A nanobody against a glutaredoxin domain-containing protein from Marchantia polymorpha

The starting design is a 123-residue nanobody that lies across helices, strands and loops of its target, a Marchantia polymorpha glutaredoxin domain-containing protein.

Target sequence: MICSKNSENAVVVYSKSWCPYCGRVKSLFRELGVEFLLIELDNLVEEQEVQEALRRLTRQSTVPNIFIGGKHIGGCDDTMDLHRRGQLMPLLTAAGAKISKS

Starting design: QVQLQESGGGLVQAGDSLRLSCAASGRISSDYIMGWFRQAPGKEREFVAASASNKFYADSVKGRFTISRNNAKNTVYLQMNSLKPEDTAVYYCVAVRLYRDGGSGSARAYAYWGQGTQVTVSS

The two are predicted to dock like this:
């Protein structure tokens, strides 16, 4: 279930719609023009099951929880660190993420 | 630091197949995202294929191109079937490593690019 979403999509963001850190990551990706699969956990009937599966897979219990090219990136701080270092865009493009901003 | 060298490009006719190779100077582990990009004259470099935890393809090459890798030989391949004139481009290999400094440190991602190999498809 989450393994297929993570492997089939270049960028996956596990989020809760009320979370400010999730909002920051979503805003960054939208500003950069990056297409991503958004999974708002608080909108799922199976919220608790997905959260537990993510915790087992990644040892991260928090949102946002981000995967690029099927690799676990981490959360908001990890994503912002990659961006600050100039490493986020090369990673996204190498993983085949669609960048629609021209 | 990883150095990449592409080979296998050339001039072929539409409908033909080619296999590109990308030899890495260092060990490429499963932690590397390996990929292929291409750049036609006067166009921006575009994504072709990636090999990470799964394989991803540009829509324009799905069903025709296959990425594969042999980590023991430090080599990545791009099998290109049913080639079209619009596939004409310089093809670049890329390697991206994602890791954490000291295991719990900041995430880091480094990208290494090859010099490219020309593929020309005539009609």
């Amino acid at each position: 279930m989450i393994c297929s979403k993570n492997s089939e999509n270049a960028v996956v963001v596990y989020s809760k719609s009320w979370c400010p850190y999730c909002g920051r990551v979503k805003s960054l990706f939208r500003e950069l023009g990056v297409e991503f699969l958004l999974i708002e956990l608080d909108n799922l009937v199976e919220e608790q099951e997905v959260q537990e599966a993510l915790r087992r897979l990644t040892r991260q219990s928090t949102v946002p929880n981000i995967f690029i090219g099927g690799k676990h990136i981490g959360g908001c701080d990890d994503t912002m660190d990659l961006h600050r270092r100039g490493q986020l865009m090369p990673l996204l493009t190498a993983a085949g993420a669609k960048i629609s901003k021209s | 630091q990883v150095q990449l060298q592409e080979s296998g490009g050339g001039l072929v006719q539409a409908g033909d197949s080619l296999r590109l190779s990308c030899a890495a100077s260092g060990r490429i582990s499963s932690d590397y995202i390996m990929g292929w990009f291409r750049q036609a004259p006067g166009k921006e470099r575009e994504f072709v294929a990636a090999s990470a935890s799964n394989k991803f393809y540009a829509d324009s090459v799905k069903g025709r191109f296959t990425i594969s890798r042999n980590n023991a030989k430090n080599t990545v391949y791009l099998q290109m079937n049913s080639l079209k004139p619009e596939d004409t481009a310089v093809y670049y290999c890329v390697a991206v490593r994602l890791y954490r400094d000291g295991g719990s440190g900041s995430a880091r991602a480094y990208a290494y690019w090859g010099q490219g190999t020309q593929v020309t498809v005539s009609s």

Numbering runs sequentially along each chain, not by an antibody scheme. All structures and binding outcomes here are predicted rather than measured.

The binder's CDR2 rests against target residues Ser7 to Ala10 and the Gly69–Gly70 loop. Its Ile33, Phe37, Phe47 and Ala50 cover target Thr93 to Gly96, where a helix ends. CDR3 reaches from the target's strand residue Ile73 across the helical surface between Asp78 and Ala94. Each design is compared with the baseline, the best design so far.

The first design changes Ala107 to Met in CDR3. In silico, its affinity improves greatly over the starting design. Alanine touches only target Leu82, whereas methionine also reaches Ile73. The longer, flexible side chain probably fills hydrophobic space between strand and helix, outweighing the loss of binder Asn54's hydrogen bond to the target's Ser7 backbone. Met107 is carried forward.

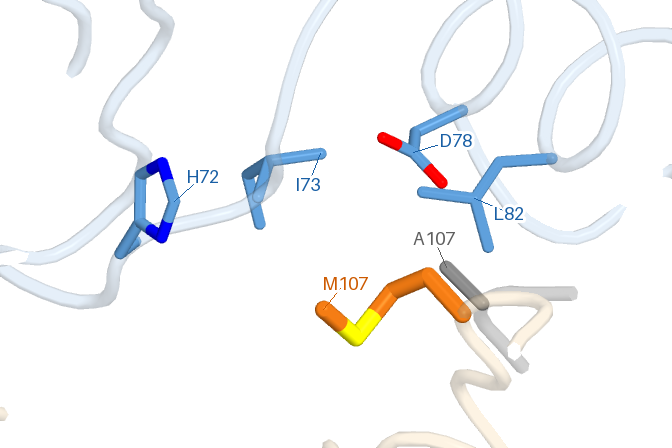
Ala107 to Met near target Ile73, Asp78 and Leu82, with the old side chain gray, the new one orange and target residues blue. Dashes in these pictures mark polar contacts in a single prediction; only those that persist from model to model count as bonds in the text.

In this model, Ser53 to Gly in CDR2 appears to leave the nanobody worse at binding. Serine lies against target Ser7 and Gly70 and hydrogen-bonds to the backbone of Gly69 and Gly70. Glycine keeps only the main-chain bond to Gly69. With the rest of the loop unedited, nothing seems to make up for the missing hydroxyl, and the baseline stands.

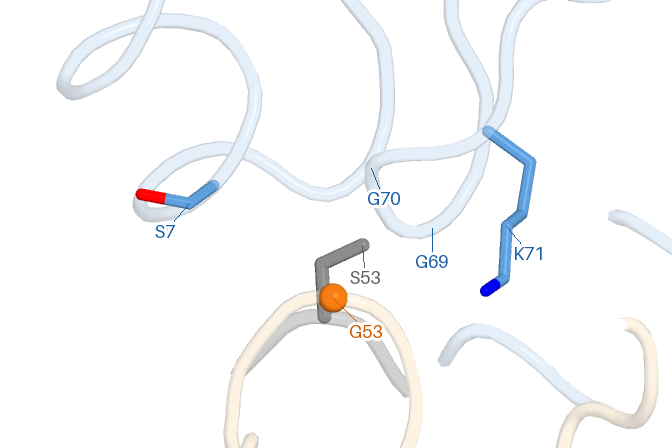
Ser53 to Gly beside target Ser7, Gly69 and Gly70.

With Asn54 changed to Leu in CDR2, predicted binding is much weaker than in the baseline. Both side chains touch target Ser7, but binder Ser53 loses its main-chain bond to target Gly69, while binder Phe56 gains contact with Ser7 and Gly69. A branched hydrophobic residue may suit this polar spot poorly and displace the loop. The edit is dropped.

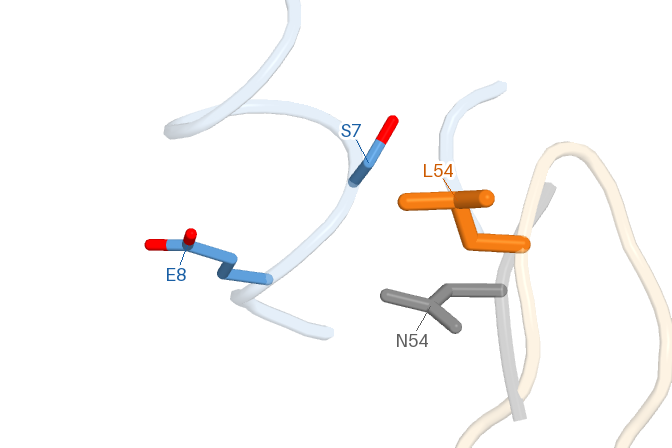
Asn54 to Leu beside target Ser7 and Glu8.

For Arg108 to Tyr with Ala109 to Gln in CDR3, the computed call is far worse. In the baseline, Arg108 forms a salt bridge with target Asp81 and lies against Arg85 despite their like charges. Ala109 touches target Leu91 and bonds through its backbone to Gln87. The variant cannot be placed reliably on the target, so its contacts offer no explanation. Neither edit is kept.

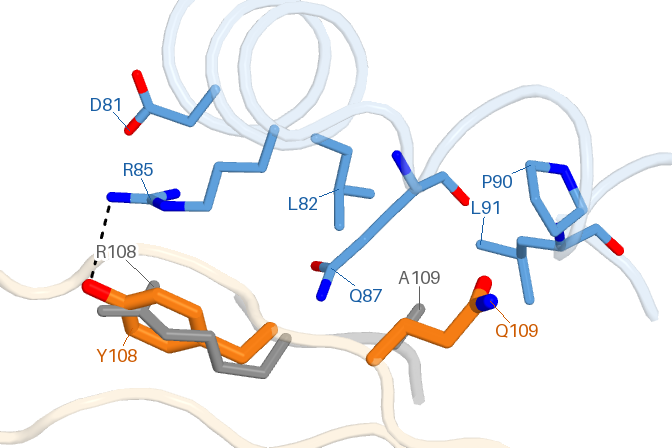
Arg108 to Tyr and Ala109 to Gln, with target Asp81, Arg85, Gln87 and Leu91.

For Ala52 to Asn with Ser53 to Trp in CDR2, the prediction is that binding is sharply down. Asn52 replaces alanine's packing against target Gly69 with a hydrogen bond to its backbone. Trp53, however, loses serine's hydrogen bonds and only grazes target Ser7, Gly70 and Lys71. The pair may be too bulky for so close an approach, and is set aside.

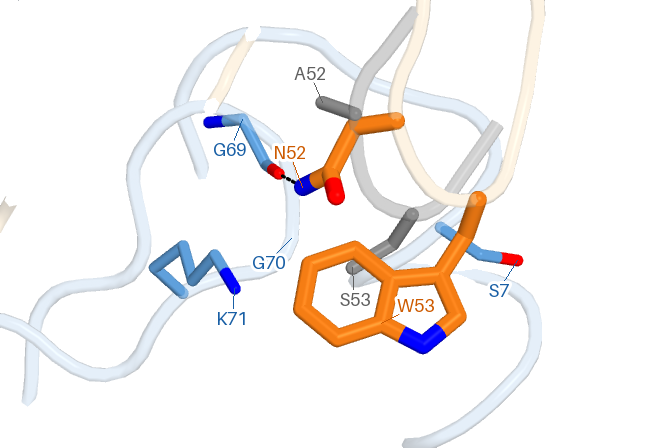
Ala52 to Asn and Ser53 to Trp, with target Ser7 and Gly69 to Lys71.

According to the model, Lys55 to Thr in CDR2 likely has no effect on binding. Neither residue makes lasting contact with the target, which may be why removing the charge matters little. The baseline keeps Lys55.

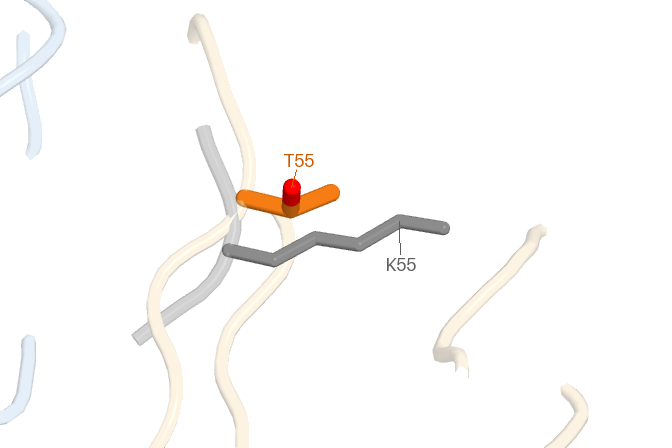
Lys55 to Thr, with no target residue near enough to draw.

The next design combines Ala50 to Leu and Phe56 to Ile in CDR2 with Leu98 to Phe in CDR3. Its computed affinity declines steeply relative to the baseline. Beforehand, Ala50 meets target Ala95, Phe56 covers target Glu8 to Ala10, and Leu98 lies against target Lys71 and Ile73. No dependable pose emerges afterward, so the loss cannot be assigned to any one edit. All are discarded.

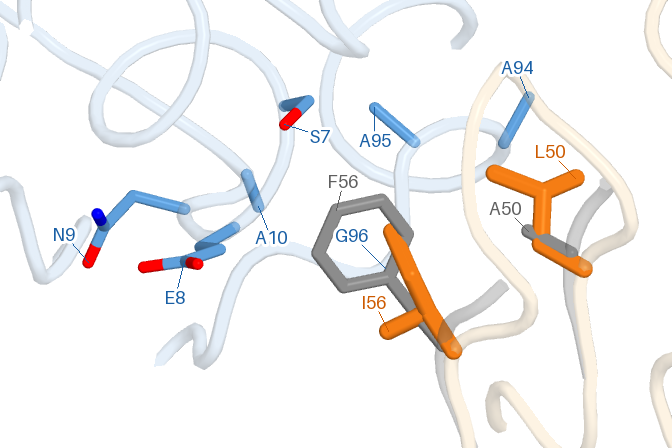
Ala50 to Leu and Phe56 to Ile, with target Ser7 to Ala10 and Ala94 to Gly96.

As modelled, Ser53 to Gly with Phe56 to Tyr appears to make the nanobody much worse at binding. Gly53 loses serine's hydrogen bonds to the target's glycine loop. Tyr56 leaves phenylalanine's site on target Glu8 to Ala10, touching Ser7 and Gly69 and bonding to the backbone of Asn6 and Gly70. The loss exceeds that of Gly53 alone, suggesting that the relocated ring adds a cost here. The baseline is unchanged.

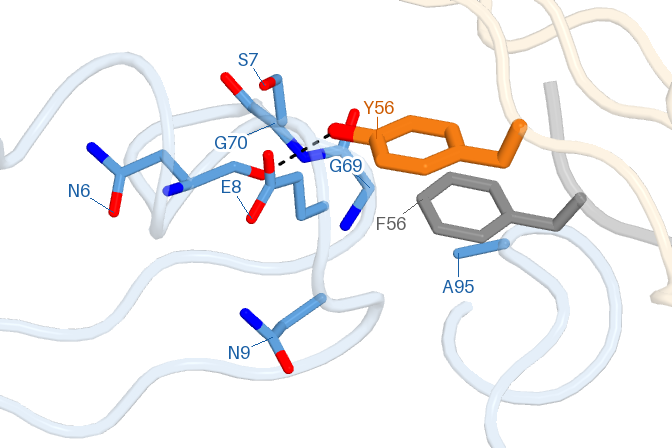
Phe56 to Tyr, with target Asn6 to Asn9, Gly69 and Gly70.

With Asp59 to Asn in CDR2 and Arg108 to Asn in CDR3, the modelled association is weaker than in the baseline. Position 59 only brushes target Lys98 either way. Asn108 loses arginine's salt bridge to target Asp81 and most of its contact with Arg85. That may explain the decline, despite a new backbone bond from binder Met107 to Arg85, but the edits are not tested separately. Neither is retained.

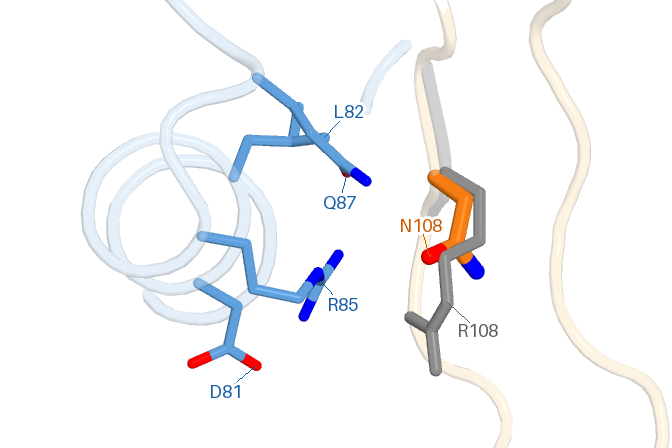
Arg108 to Asn, with target Asp81, Leu82, Arg85 and Gln87.

For Phe56 to Gly, the predicted call is worse. The ring's packing against target Glu8, Asn9 and Ala10 disappears, and glycine makes no stable contact in its place. A broad, flat side chain seems useful on this stretch even though it is partly polar. Phe56 stays.

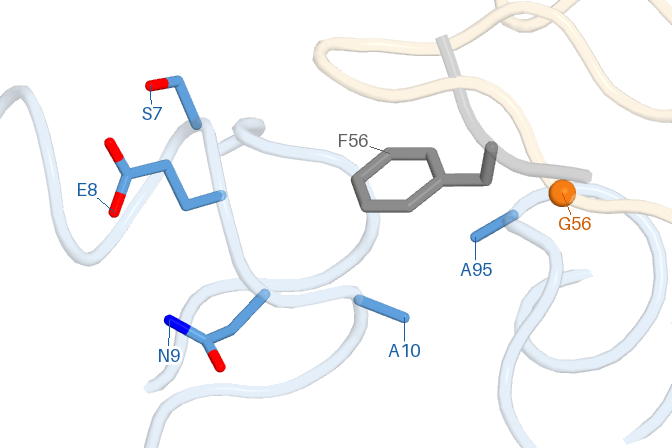
Phe56 to Gly, with target Ser7 to Ala10 and Ala95.

The call for Asp31 to Tyr in CDR1 is that predicted binding is flat. Aspartate scarcely reaches target Lys71, and tyrosine finds no steady partner. Elsewhere, binder Asn54 regains its bond to the target's Ser7 backbone and binder Asp59 forms a salt bridge with target Lys98, without evident benefit. The edit is not adopted.

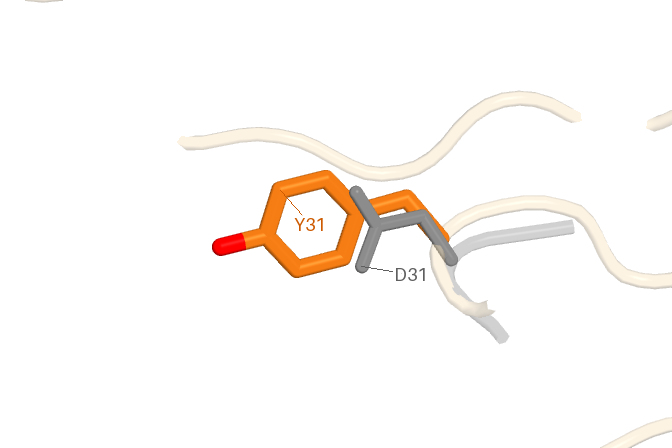
Asp31 to Tyr, with no target residue within drawing range.

The model suggests that Ser30 to Tyr, also in CDR1, likely leaves binding unchanged. This position hydrogen-bonds to target Lys71 through its backbone, which either residue can supply. The same binder Asn54 and Asp59 contacts appear as in the preceding design, and the baseline again stands.

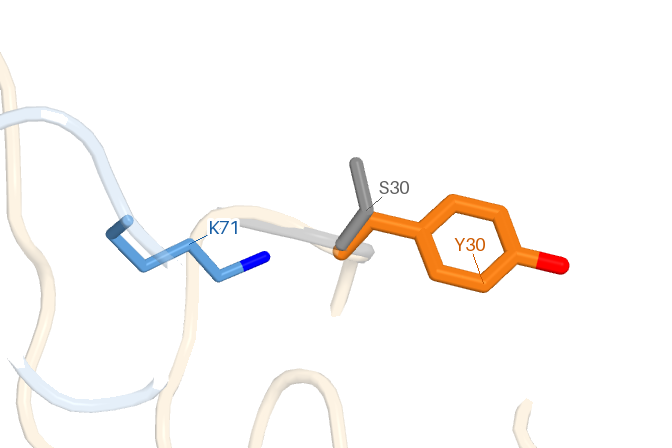
Ser30 to Tyr beside target Lys71.

In silico, changing Ser53 to Asp lowers affinity relative to the baseline. Aspartate keeps the main-chain bond to target Gly69 and gains a salt bridge with Lys71. However, serine's side-chain bonds to the target backbone vanish, and binder Phe56 loses contact with target Glu8. The charge pair apparently does not repay a poorer local fit, and the edit is dropped.

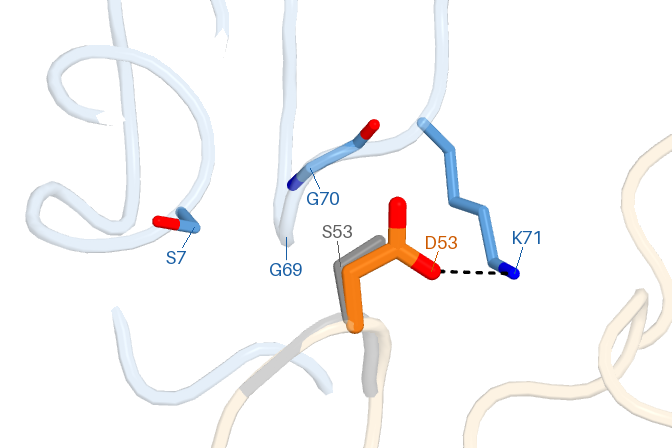
Ser53 to Asp, with target Ser7, Gly69, Gly70 and Lys71.

In this model, Phe56 to Trp with Asp59 to Thr appears to leave the nanobody worse at binding. Tryptophan still touches target Asn9 and Ala10 but no longer Glu8, and Thr59 loses aspartate's faint contact with target Lys98. The larger ring thus adds no coverage, although either edit could account for the decline. Neither is kept.

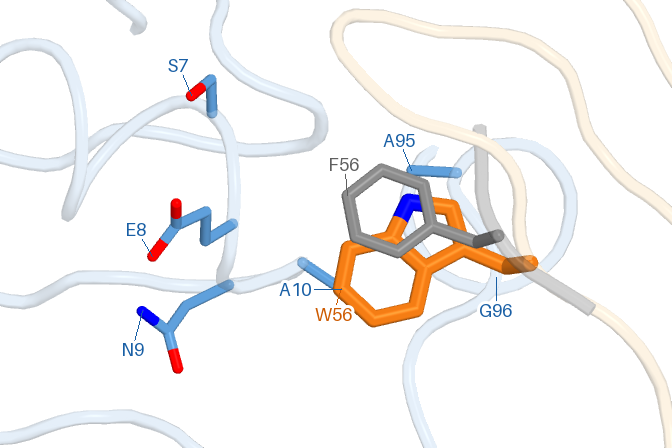
Phe56 to Trp, with target Ser7 to Ala10, Ala95 and Gly96.

In the Ala50 to Ile variant, binding is predicted to be far weaker than in the baseline. Isoleucine still meets target Ala95, and binder Val94 gains contact with target Ala94. Yet binder Ser53 loses its main-chain bond to target Gly69, and binder Phe56 leaves target Ala10. Extra bulk at position 50 probably pushes CDR2 out of place. Ala50 is retained.

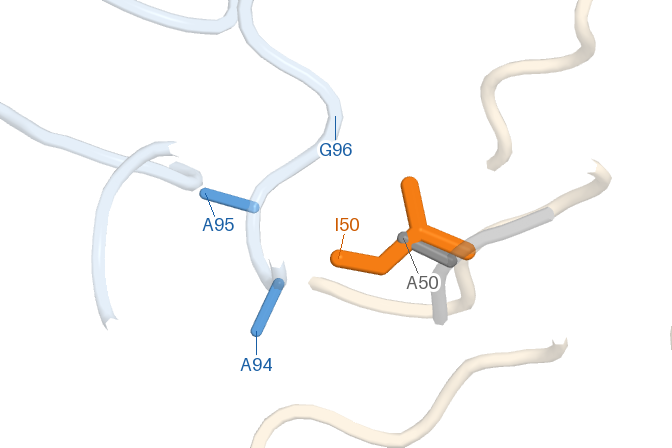
Ala50 to Ile, with target Ala94, Ala95 and Gly96.

For Tyr110 to Asp in CDR3, the computed call is better. Tyrosine's hydrogen bond to target Arg85 gives way to one from aspartate to Gln87. A negative charge may also ease the closeness of binder Arg108 and target Arg85. Binder Val96 loses contact with target Ala94, while binder Asn54 bonds to target Ser7 and binder Asp59 pairs with target Lys98. Those gains also accompany the neutral CDR1 edits, so they are unlikely to be the whole explanation. Asp110 joins Met107 in the baseline.

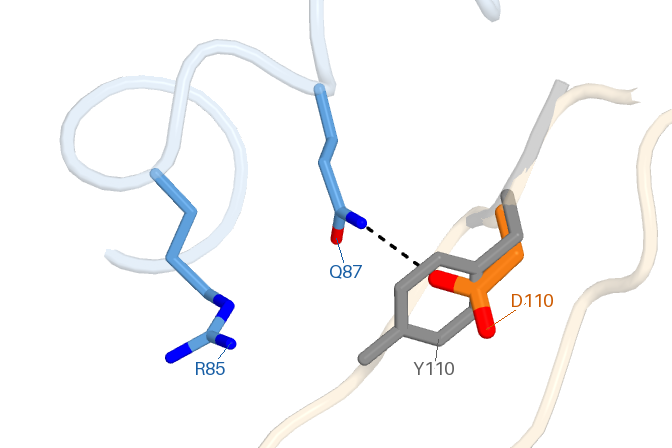
Tyr110 to Asp, with target Arg85 and Gln87.

For Ser53 to Gly with Asn54 to Gly, the prediction is that binding is up. Gly53 keeps the main-chain bond to target Gly69, but the side-chain bonds to the backbone of target Gly70 and Ser7 are lost, and Gly54 only skims the surface. These contacts do not explain the gain. Since Gly53 alone fares worse on the earlier baseline, adjacent glycines may allow a turn that a single one cannot, though Gly54 is never tested alone. Both edits are carried forward.

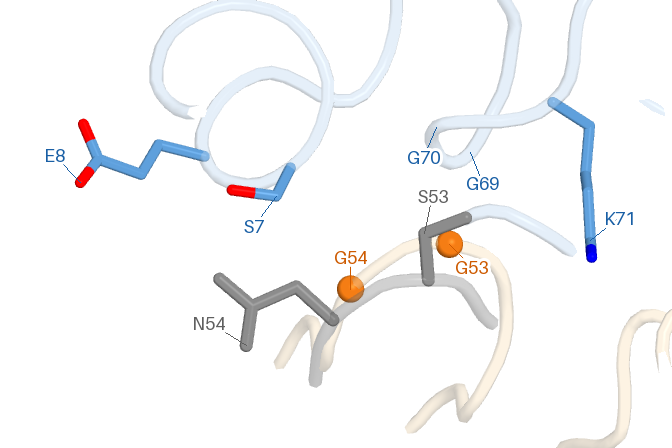
Ser53 to Gly and Asn54 to Gly, with target Ser7, Glu8 and Gly69 to Lys71.

By the model's account, Ser104 to Thr in CDR3 likely has no effect on binding. Neither side chain holds a contact with the target, so the added methyl group presumably has nothing to engage. Ser104 remains.

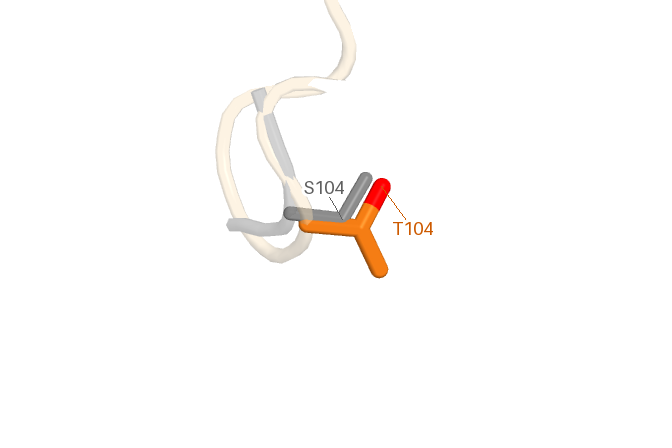
Ser104 to Thr, with no target residue close enough to show.

Another design combines Asp31 to Asn in CDR1, Ala52 to Gly in CDR2 and Gly102 to Ser in CDR3. In silico, its affinity improves over the baseline. Position 31 loses a marginal contact with target Lys71, and position 102 has no steady partner before or after. Gly52 trades alanine's packing on target Gly69 for glancing contact with Gly69 and Lys71, while binder Met107 gains contact with target Asp78. The binder may settle differently, but no single edit can be credited. All three are kept.

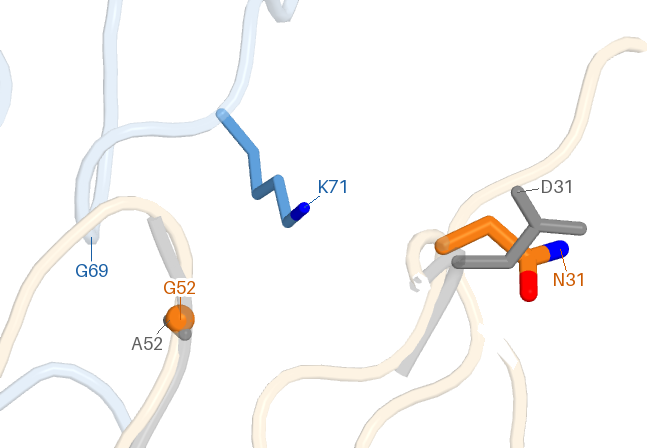
Ala52 to Gly and Asp31 to Asn, with target Gly69 and Lys71.

This last design is the best overall, carrying Asn31, Gly52, Gly53, Gly54, Ser102, Met107 and Asp110. It is predicted to bind far better than the starting design, and its interface is modelled with confidence.

Final design: QVQLQESGGGLVQAGDSLRLSCAASGRISSNYIMGWFRQAPGKEREFVAASGGGKFYADSVKGRFTISRNNAKNTVYLQMNSLKPEDTAVYYCVAVRLYRDSGSGSMRADAYWGQGTQVTVSS

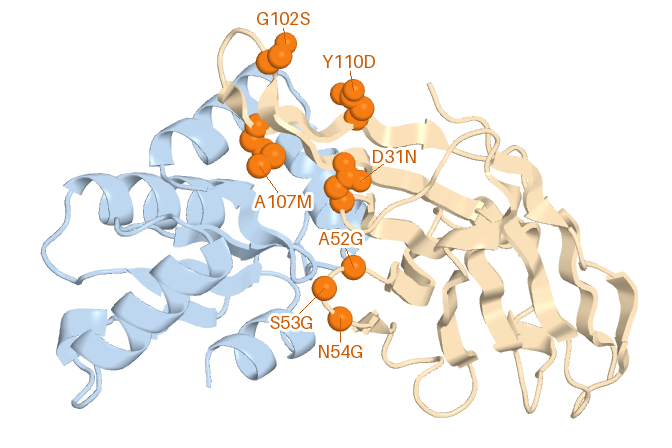
The whole final complex, with the target pale blue, the binder pale orange and side chains that differ from the start as orange spheres.

Against this target, the predictions favor a CDR3 with a hydrophobic center and polar edges. A long, flexible side chain at binder position 107, spanning target Ile73 and Leu82, gives the largest gain, while binder Leu98 and Ala109 cover target Leu91. Around them, binder Arg100 pairs with target Asp78, binder Ser106 bonds to target Asp81, and an aspartate at 110 bonds to target Gln87. Both designs that replace binder Arg108 fare worse, though each carries another edit.

In CDR2, the predictions favor small residues and a close backbone approach: alanine at 50 against target Ala95, and glycines together at 52 to 54, preserving the main-chain bond to target Gly69. Phenylalanine is the preferred residue tried at 56, covering target Ser7 to Ala10, while framework Phe37 and Phe47 cover the target's nearby helix end. The edits to avoid are added bulk at 50, leucine at 54, aspartate or a lone glycine at 53, and larger residues at 52 and 53 together. Single edits at binder positions 30, 31, 55 and 104, whose side chains hardly engage the target, make little predicted difference.